The target is a CopG-family ribbon-helix-helix protein from Spirochaetales, possibly a single domain of it. Its site is a long, mostly helical surface on which nonpolar side chains mingle with charged ones.

Target sequence: MKKIVVGIRIDEYLRDKLQKLAKSEGKTLSSYISEKIEDSISETERIDLLVRNMYEEVLKLGDMLSLMMGFNTETYATMISRISVDFTEAQLKASKERRNGVLKGLRKYLRETNERLNEGANVWIGEKDISEMESIH

Starting binder, a 77-residue minibinder: SKKEYKKIFDLSDKIFDAIDEGDDDDVEDLLAELQEIIDDTDDDDVKEVAGNDLVFLKKLHKIFKKVRKLRKIEDKR

A model of the two together, with the target as the first chain:
């Protein structure tokens, strides 16, 4: 691998601390800094892979959520039809809006998560099915 | 009965809120209450409605827990 020289500006305290740490490992300052930068990049790449794998799992759960939203809409409508007039129309509307707010928040998060991958994939998994839930009512 | 449907409705709203707030222990307690309604009722319609709601809420809770785990991983980046 071809190595190049890159200049950086650091304060004297940080330089002195890094020199002490490098000496304690039997390394030059340059070698110690290069190693720490490489380690940090490798950790970032590992975290990115973990996040990507989690996004794929969340997409699968989003598919399951999509199927369940139709089911929940029917269950909610059944509950409303069976409840006596003890609830006002305003109370029932508030409950519906609250439930929709929770689900829309989850859909928004899943959509934003997929956009971070940003490889042309337009994955909305919760968005479409949450909209179908709303239209059923 | 109407009292049973009202109890299911109120409980379902509380479970939704607990899931959204991320209070996993409260969610589990409230889900257990919903299960008790299912187990105790002699009304087949109540049993079906509460059962369907329970299945949905358990799955929703699982999704929210996964989302929280994902957010913690993102915060490390």
């Amino acid at each position: 691998m071809k190595k190049i020289v890159v200049g950086i500006r650091i304060d004297e305290y940080l330089r002195d601390k890094l020199q002490k740490l490098a000496k304690s490992e039997g390394k030059t300052l340059s070698s110690y800094i290069s190693e720490k930068i490489e380690d940090s990049i490798s950790e970032t790449e590992r975290i990115d892979l973990l996040v990507r794998n989690m996004y794929e799992e969340v997409l699968k759960l989003g598919d399951m959520l999509s199927l369940m939203m139709g089911f929940n809409t029917e269950t909610y409508a059944t509950m409303i039809s069976r409840i006596s007039v003890d609830f006002t129309e305003a109370q029932l509307k508030a409950s519906k809006e609250r439930r929709n707010g929770v689900l829309k928040g989850l859909r928004k998060y899943l959509r934003e998560t997929n956009e971070r991958l940003n490889e042309g994939a337009n994955v909305w998994i919760g968005e479409k099915d949450i909209s179908e839930m709303e239209s059923i009512h | 009965s109407k009292k049973e449907y009202k109890k299911i409705f109120d409980l379902s709203d509380k479970i939704f809120d607990a899931i959204d707030e991320g209070d996993d222990d409260d969610v589990e307690d409230l889900l257990a209450e919903l299960q008790e309604i299912i187990d105790d009722t002699d009304d087949d319609d109540v049993k079906e409605v509460a059962g369907n709601d329970l299945v949905f809420l358990k799955k929703l809770h699982k999704i929210f827990k996964k989302v929280r785990k994902l957010r913690k991983i993102e915060d490390k980046r």

The binder meets this surface with its first and third helices, and every swap below is made in the binder. The structures are computed, not measured, so each effect on binding is a prediction.

## Round 1: position 20

The swap p.Asp20Glu is predicted to be neutral. In the first helix, either acidic side chain rests against target Val102, and the extra methylene finds no new partner. A few contacts elsewhere lapse, including a salt bridge to target Arg82. The starting binder remains the working design.

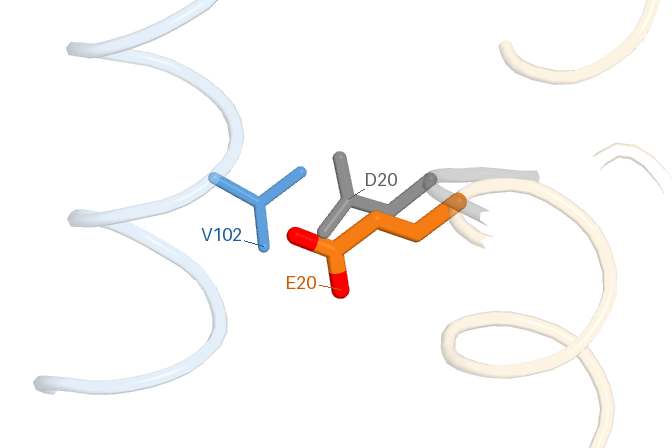
Close-up of p.Asp20Glu beside target Val102, with the old side chain gray, the new one orange and the target blue. In every panel, a dashed line is a polar contact in that particular model; the description keeps to bonds found in a majority of the models.

## Round 2: positions 6, 45 and 63

Together, p.Lys6Ile, p.Asp45Glu and p.Ile63Met give a predicted gain. In the first helix, Lys6 touches only target Phe87, whereas Ile6 also reaches Ile83 and Asp86. In the third, Glu45 preserves the salt bridge to target Arg82, and Met63 adds target Leu65 to its neighbors Leu61 and Leu106. Broader nonpolar packing is a plausible cause, though this round cannot apportion credit. All three swaps enter the working design.

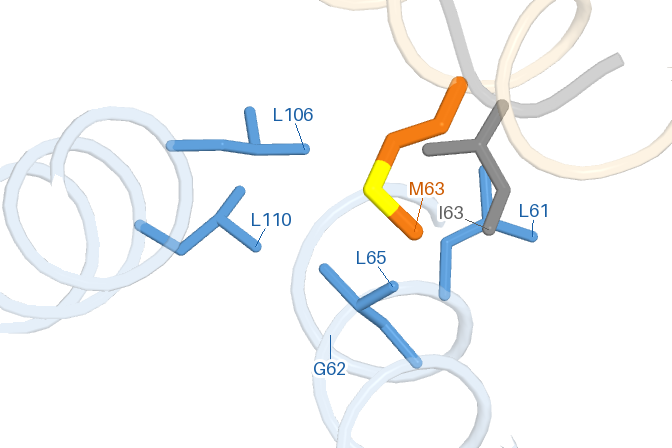
The p.Ile63Met swap among target Leu61, Gly62, Leu65, Leu106 and Leu110.

## Round 3: positions 16 and 56

The pair p.Phe16Ala and p.Phe56Val is strongly disfavored by the calculation. In the working design, Phe16 lies on target Arg99, Val102 and Leu103, while Phe56 covers target Leu65, Met68, Asn72 and Leu103. The variant has no reliable placement, perhaps because the smaller side chains leave those surfaces uncovered. Both rings stay.

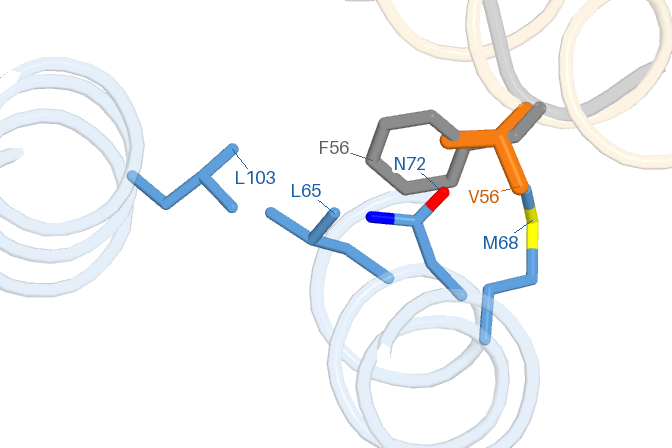
The p.Phe56Val swap, overlaid on the earlier design's pose, with target Leu65, Met68, Asn72 and Leu103.

## Round 4: positions 59 and 70

Combining p.Lys59Ile with p.Leu70Ile, both in the third helix, is predicted to be beneficial. Lys59 lies against target Met64 and Met68; Ile59 instead meets Leu61, Met64 and Leu65, a nonpolar patch that plausibly prefers an uncharged partner. Position 70 keeps target Met54 and trades Val51 for Tyr55. Either swap could be responsible, and both are carried forward.

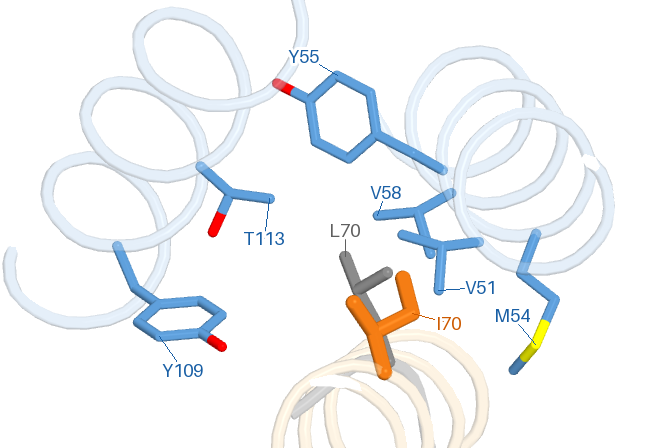
The p.Leu70Ile swap near target Val51, Met54, Tyr55 and Val58.

## Round 5: positions 6, 16 and 71

A large predicted loss follows p.Ile6Leu, p.Phe16Met and p.Arg71Phe. Leu6 retains target Ile83 but loses Asp86 and Phe87, and Met16 lets go of target Leu103. Phe71 rests on target Tyr109 as the arginine did. With binder Phe9 also losing contacts, the first helix appears less well seated. None of the swaps is kept.

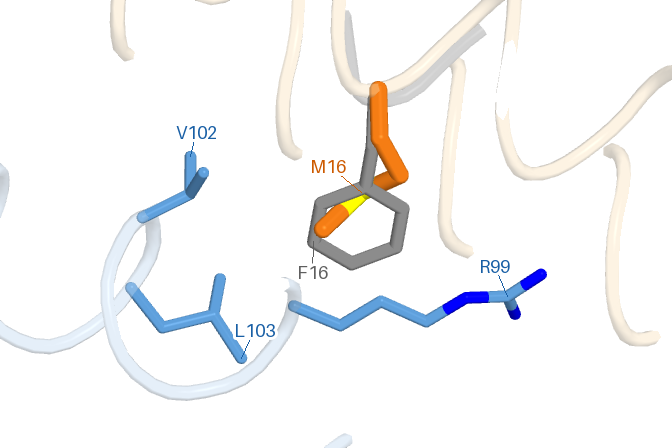
The p.Phe16Met swap beside target Arg99, Val102 and Leu103.

## Round 6: positions 45, 52 and 63

The calculation strongly disfavors p.Glu45Arg with p.Asn52Phe and p.Met63Gln. No convincing complex emerges, so only the old contacts offer clues. Arg45 would put a positive charge where glutamate pairs with target Arg82, and Gln63 a polar amide among target Leu61, Leu65 and Leu106. Phe52 adds bulk where asparagine only grazes the target. The working design stands.

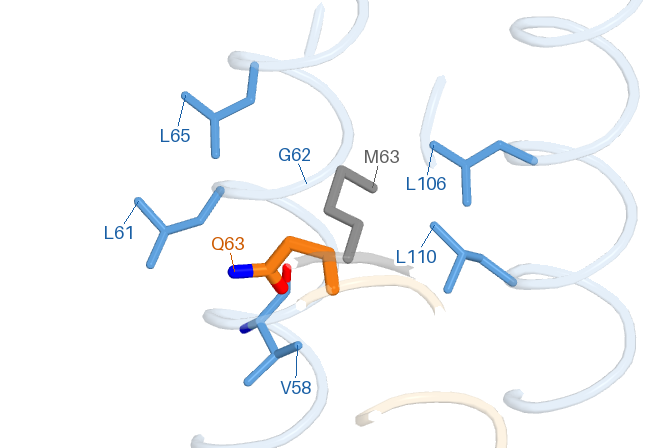
The p.Met63Gln swap with target Leu61, Leu65, Leu106 and Leu110.

## Round 7: positions 8, 16 and 60

The set p.Ile8Met, p.Phe16Ala and p.Leu60Asn is predicted to be highly deleterious. Ile8 normally touches target Met79, and Leu60 sits against target Leu65 and Leu103. Making position 60 polar while removing the Phe16 ring probably undermines packing around target Leu103, but the variant's placement is too uncertain to show this. It is discarded.

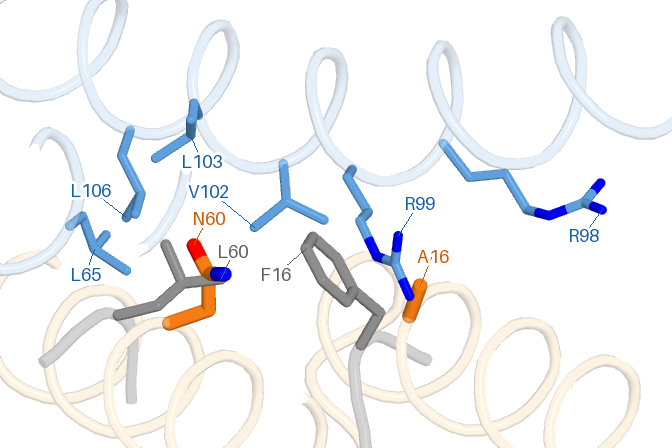
The p.Leu60Asn and p.Phe16Ala swaps with target Leu65, Arg99, Val102 and Leu103.

## Round 8: position 6

On its own, the reversion p.Ile6Lys brings a predicted loss. Lysine still reaches target Asp86 and Phe87 but gives up Ile83, and contacts along the third helix shift. Isoleucine's branched shape seems to cover this patch better, suggesting that it contributed in round 2. Ile6 stays.

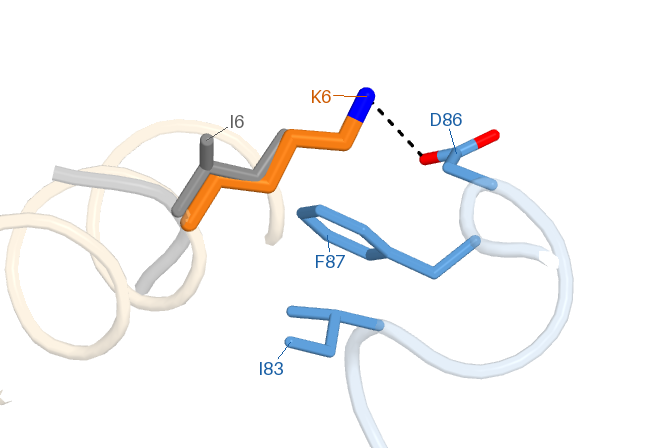
The p.Ile6Lys swap beside target Ile83, Asp86 and Phe87.

## Round 9: position 9

The single swap p.Phe9Met is strongly disfavored by the calculation. Phe9, in the first helix, nestles among target Tyr76, Met79, Ile80, Ile83, Phe87, Leu92 and Ser95. Methionine loses Phe87, Leu92 and Ser95, along with a backbone hydrogen bond to target Arg99. Hydrophobicity alone appears insufficient here: the pocket seems to need the broad ring, which is retained.

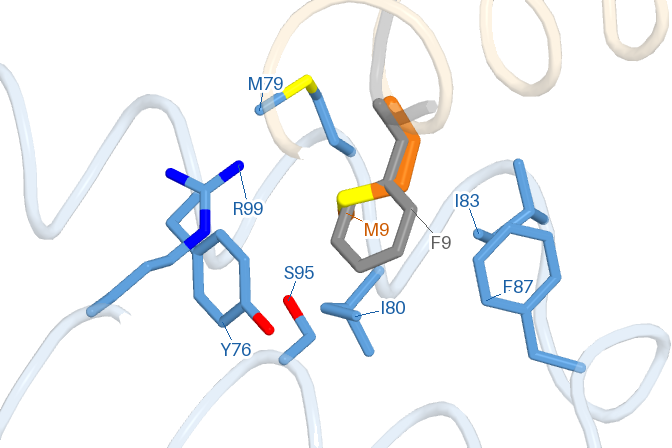
The p.Phe9Met swap among target Tyr76, Met79, Ile80, Ile83, Phe87, Ser95 and Arg99.

## Round 10: positions 6 and 52

Pairing p.Ile6Phe with p.Asn52Arg is predicted to be deleterious. Phe6 touches only target Phe87, abandoning Ile83 and Asp86. Arg52 forms a salt bridge to target Glu74, which apparently does not make up for thinner packing at position 6 and elsewhere. Neither swap is adopted.

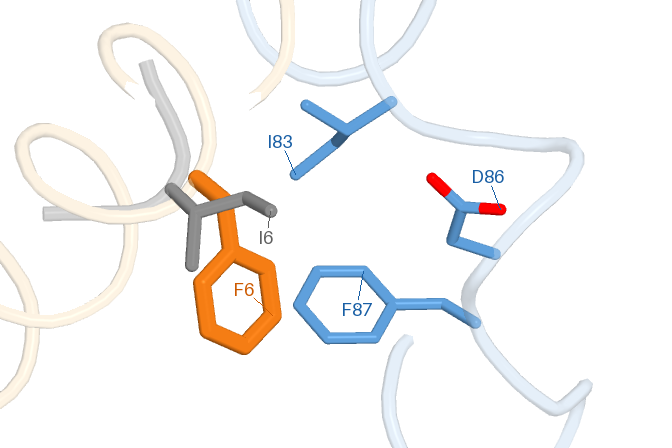
The p.Ile6Phe swap beside target Ile83, Asp86 and Phe87.

## Round 11: positions 16, 56 and 62

With p.Phe16Gln, p.Phe56Tyr and p.Lys62Leu, the result is a predicted loss. Gln16 keeps target Arg99 but leaves Val102 and Leu103. Tyr56 holds target Leu65, Met68 and Met69 while losing Asn72, and Leu62 settles on target Leu61, which lysine only brushes. Lost nonpolar contact at position 16 is a likely contributor, though not isolated. The working design is unchanged.

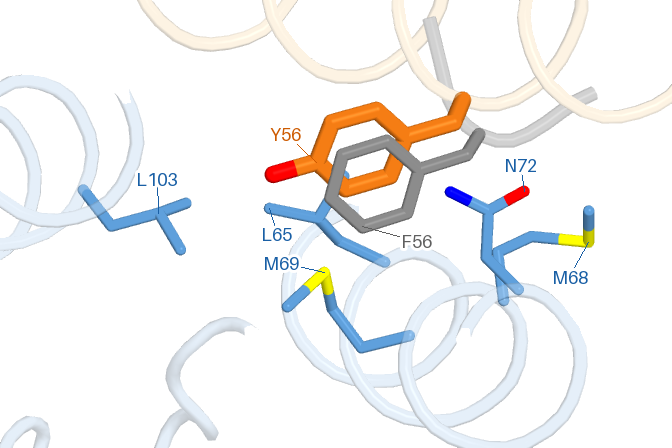
The p.Phe56Tyr swap with target Leu65, Met68, Met69, Asn72 and Leu103.

## Round 12: position 60

The calculation disfavors p.Leu60Val. Leucine spans target Leu65 and Leu103, whereas the shorter valine reaches only Leu103. Valine also has a lower helix propensity, which may add to the cost in the third helix. Leu60 remains.

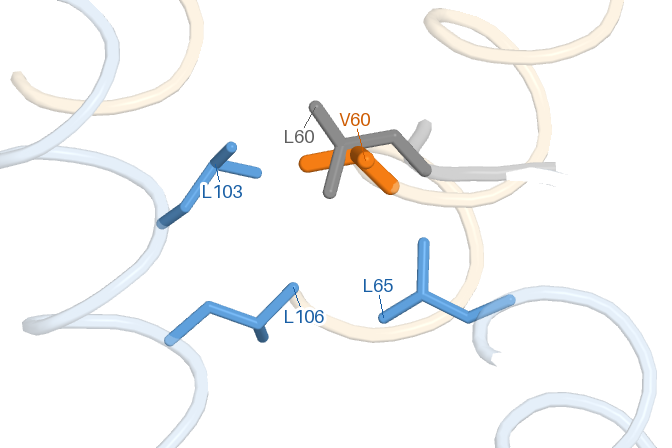
The p.Leu60Val swap near target Leu65, Leu103 and Leu106.

## Round 13: positions 55 and 60

Introducing p.Val55Tyr and p.Leu60Phe produces a large predicted loss. Val55 ordinarily rests on target Met68, close to where Leu60 meets target Leu65. Aromatic rings at these positions may crowd the interface, but without a dependable model of the complex that remains conjecture. Both swaps are dropped.

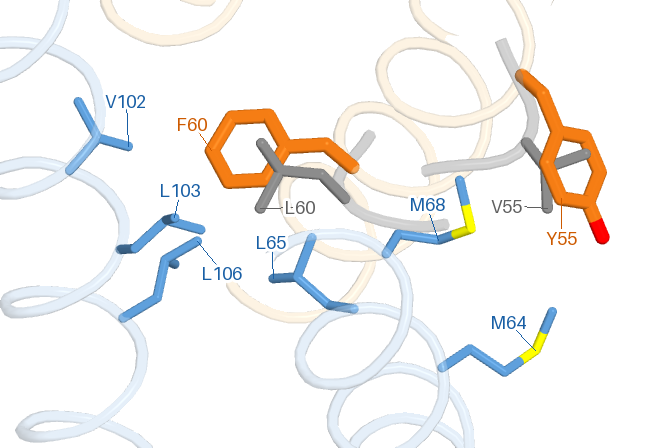
The p.Leu60Phe and p.Val55Tyr swaps with target Met64, Leu65, Met68 and Leu103.

## Round 14: positions 12 and 66

The combination of p.Ser12Glu and p.Lys66Trp is predicted to be deleterious. Glu12 replaces serine's hydrogen bond to target Arg99 with a salt bridge and touches target Tyr76, but binder Asp13 loses its own bridge to Arg99. Trp66 trades target Leu61 for Met54 and forfeits lysine's salt bridge to target Glu57. The new contacts seem to cost more than they add, and neither swap is kept.

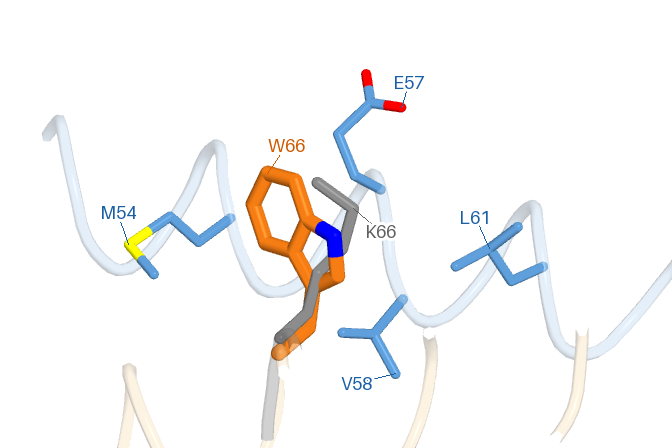
The p.Lys66Trp swap with target Met54, Glu57, Val58 and Leu61.

## Round 15: positions 6, 16 and 49

Taken together, p.Ile6Asn, p.Phe16Glu and p.Val49Ser are heavily disfavored by the calculation. Each makes a nonpolar contact residue polar: Ile6 by target Ile83 and Phe87, Phe16 by target Val102 and Leu103, and Val49 by target Thr75, Thr78 and Met79. No trustworthy arrangement results, even though target Arg99 might have paired with Glu16. The working design stands.

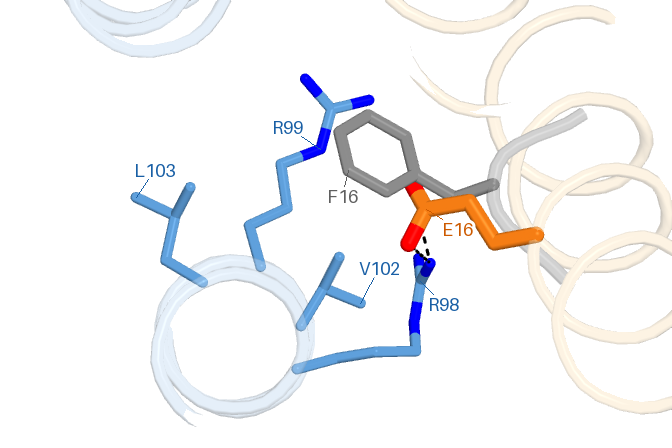
The p.Phe16Glu swap with target Arg98, Arg99, Val102 and Leu103.

## Round 16: position 67

The swap p.Val67Leu yields a large predicted gain. In the third helix, valine touches target Val58 and Tyr109; leucine keeps both and extends to Leu110 and Thr113. Binder Met63 also reaches target Leu110, and binder Phe64 and Arg68 meet target Tyr109, although binder Phe16 loses target Leu103. The longer side chain appears to fill space that valine leaves open, and it joins the working design.

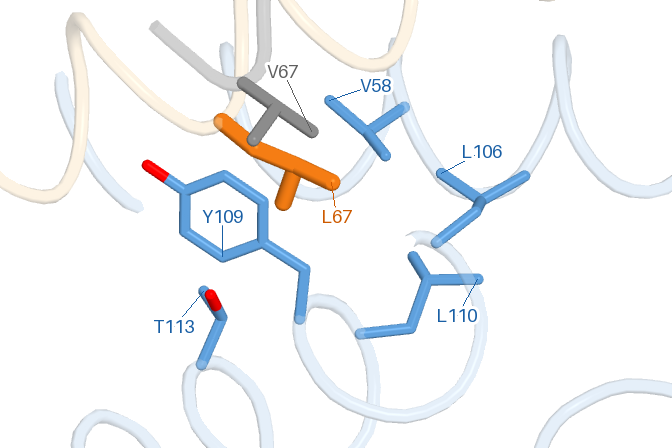
The p.Val67Leu swap among target Val58, Leu106, Tyr109, Leu110 and Thr113.

## The resulting binder

The best design overall carries p.Lys6Ile, p.Asp45Glu, p.Lys59Ile, p.Ile63Met, p.Val67Leu and p.Leu70Ile. The calculation favors it strongly over the start and models its interface with confidence.

Final sequence: SKKEYIKIFDLSDKIFDAIDEGDDDDVEDLLAELQEIIDDTDDDEVKEVAGNDLVFLKILHKMFKKLRKIRKIEDKR

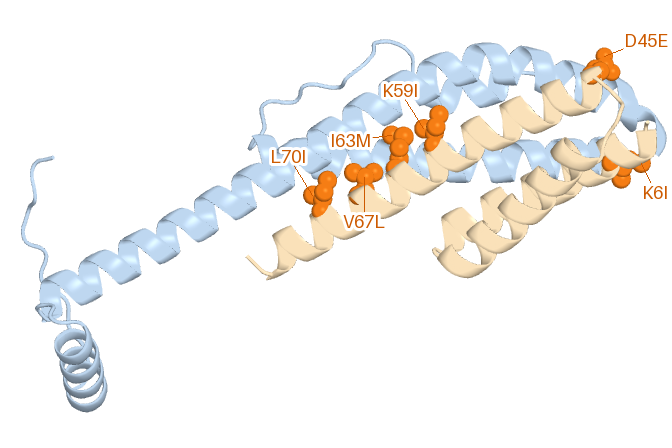
The whole final complex, with the target pale blue, the binder pale orange and side chains that differ from the start as orange spheres.

## What the target asks of a binder

The predictions favor nonpolar side chains of well-matched shape on both contacting helices. Single swaps give the clearest evidence: phenylalanine at binder position 9 for the pocket around target Ile80 and Phe87, isoleucine at 6 for target Ile83 and Phe87, leucine at 60 to span target Leu65 and Leu103, and leucine at 67 to reach target Leu110 and Thr113.

Grouped swaps suggest, less firmly, keeping binder Phe16 and Phe56, with Ile59, Met63 and Ile70 along the target's nonpolar stretch from Met54 to Leu65. They are also consistent with preserving complementary charges: binder Asp13 with target Arg99, binder Glu45 with target Arg82, and binder Lys66 with target Glu57.

The calculations argue against shrinking the packing residues, making them polar, or adding aromatic bulk indiscriminately. Variants that gain a salt bridge while giving up established contacts are also disfavored.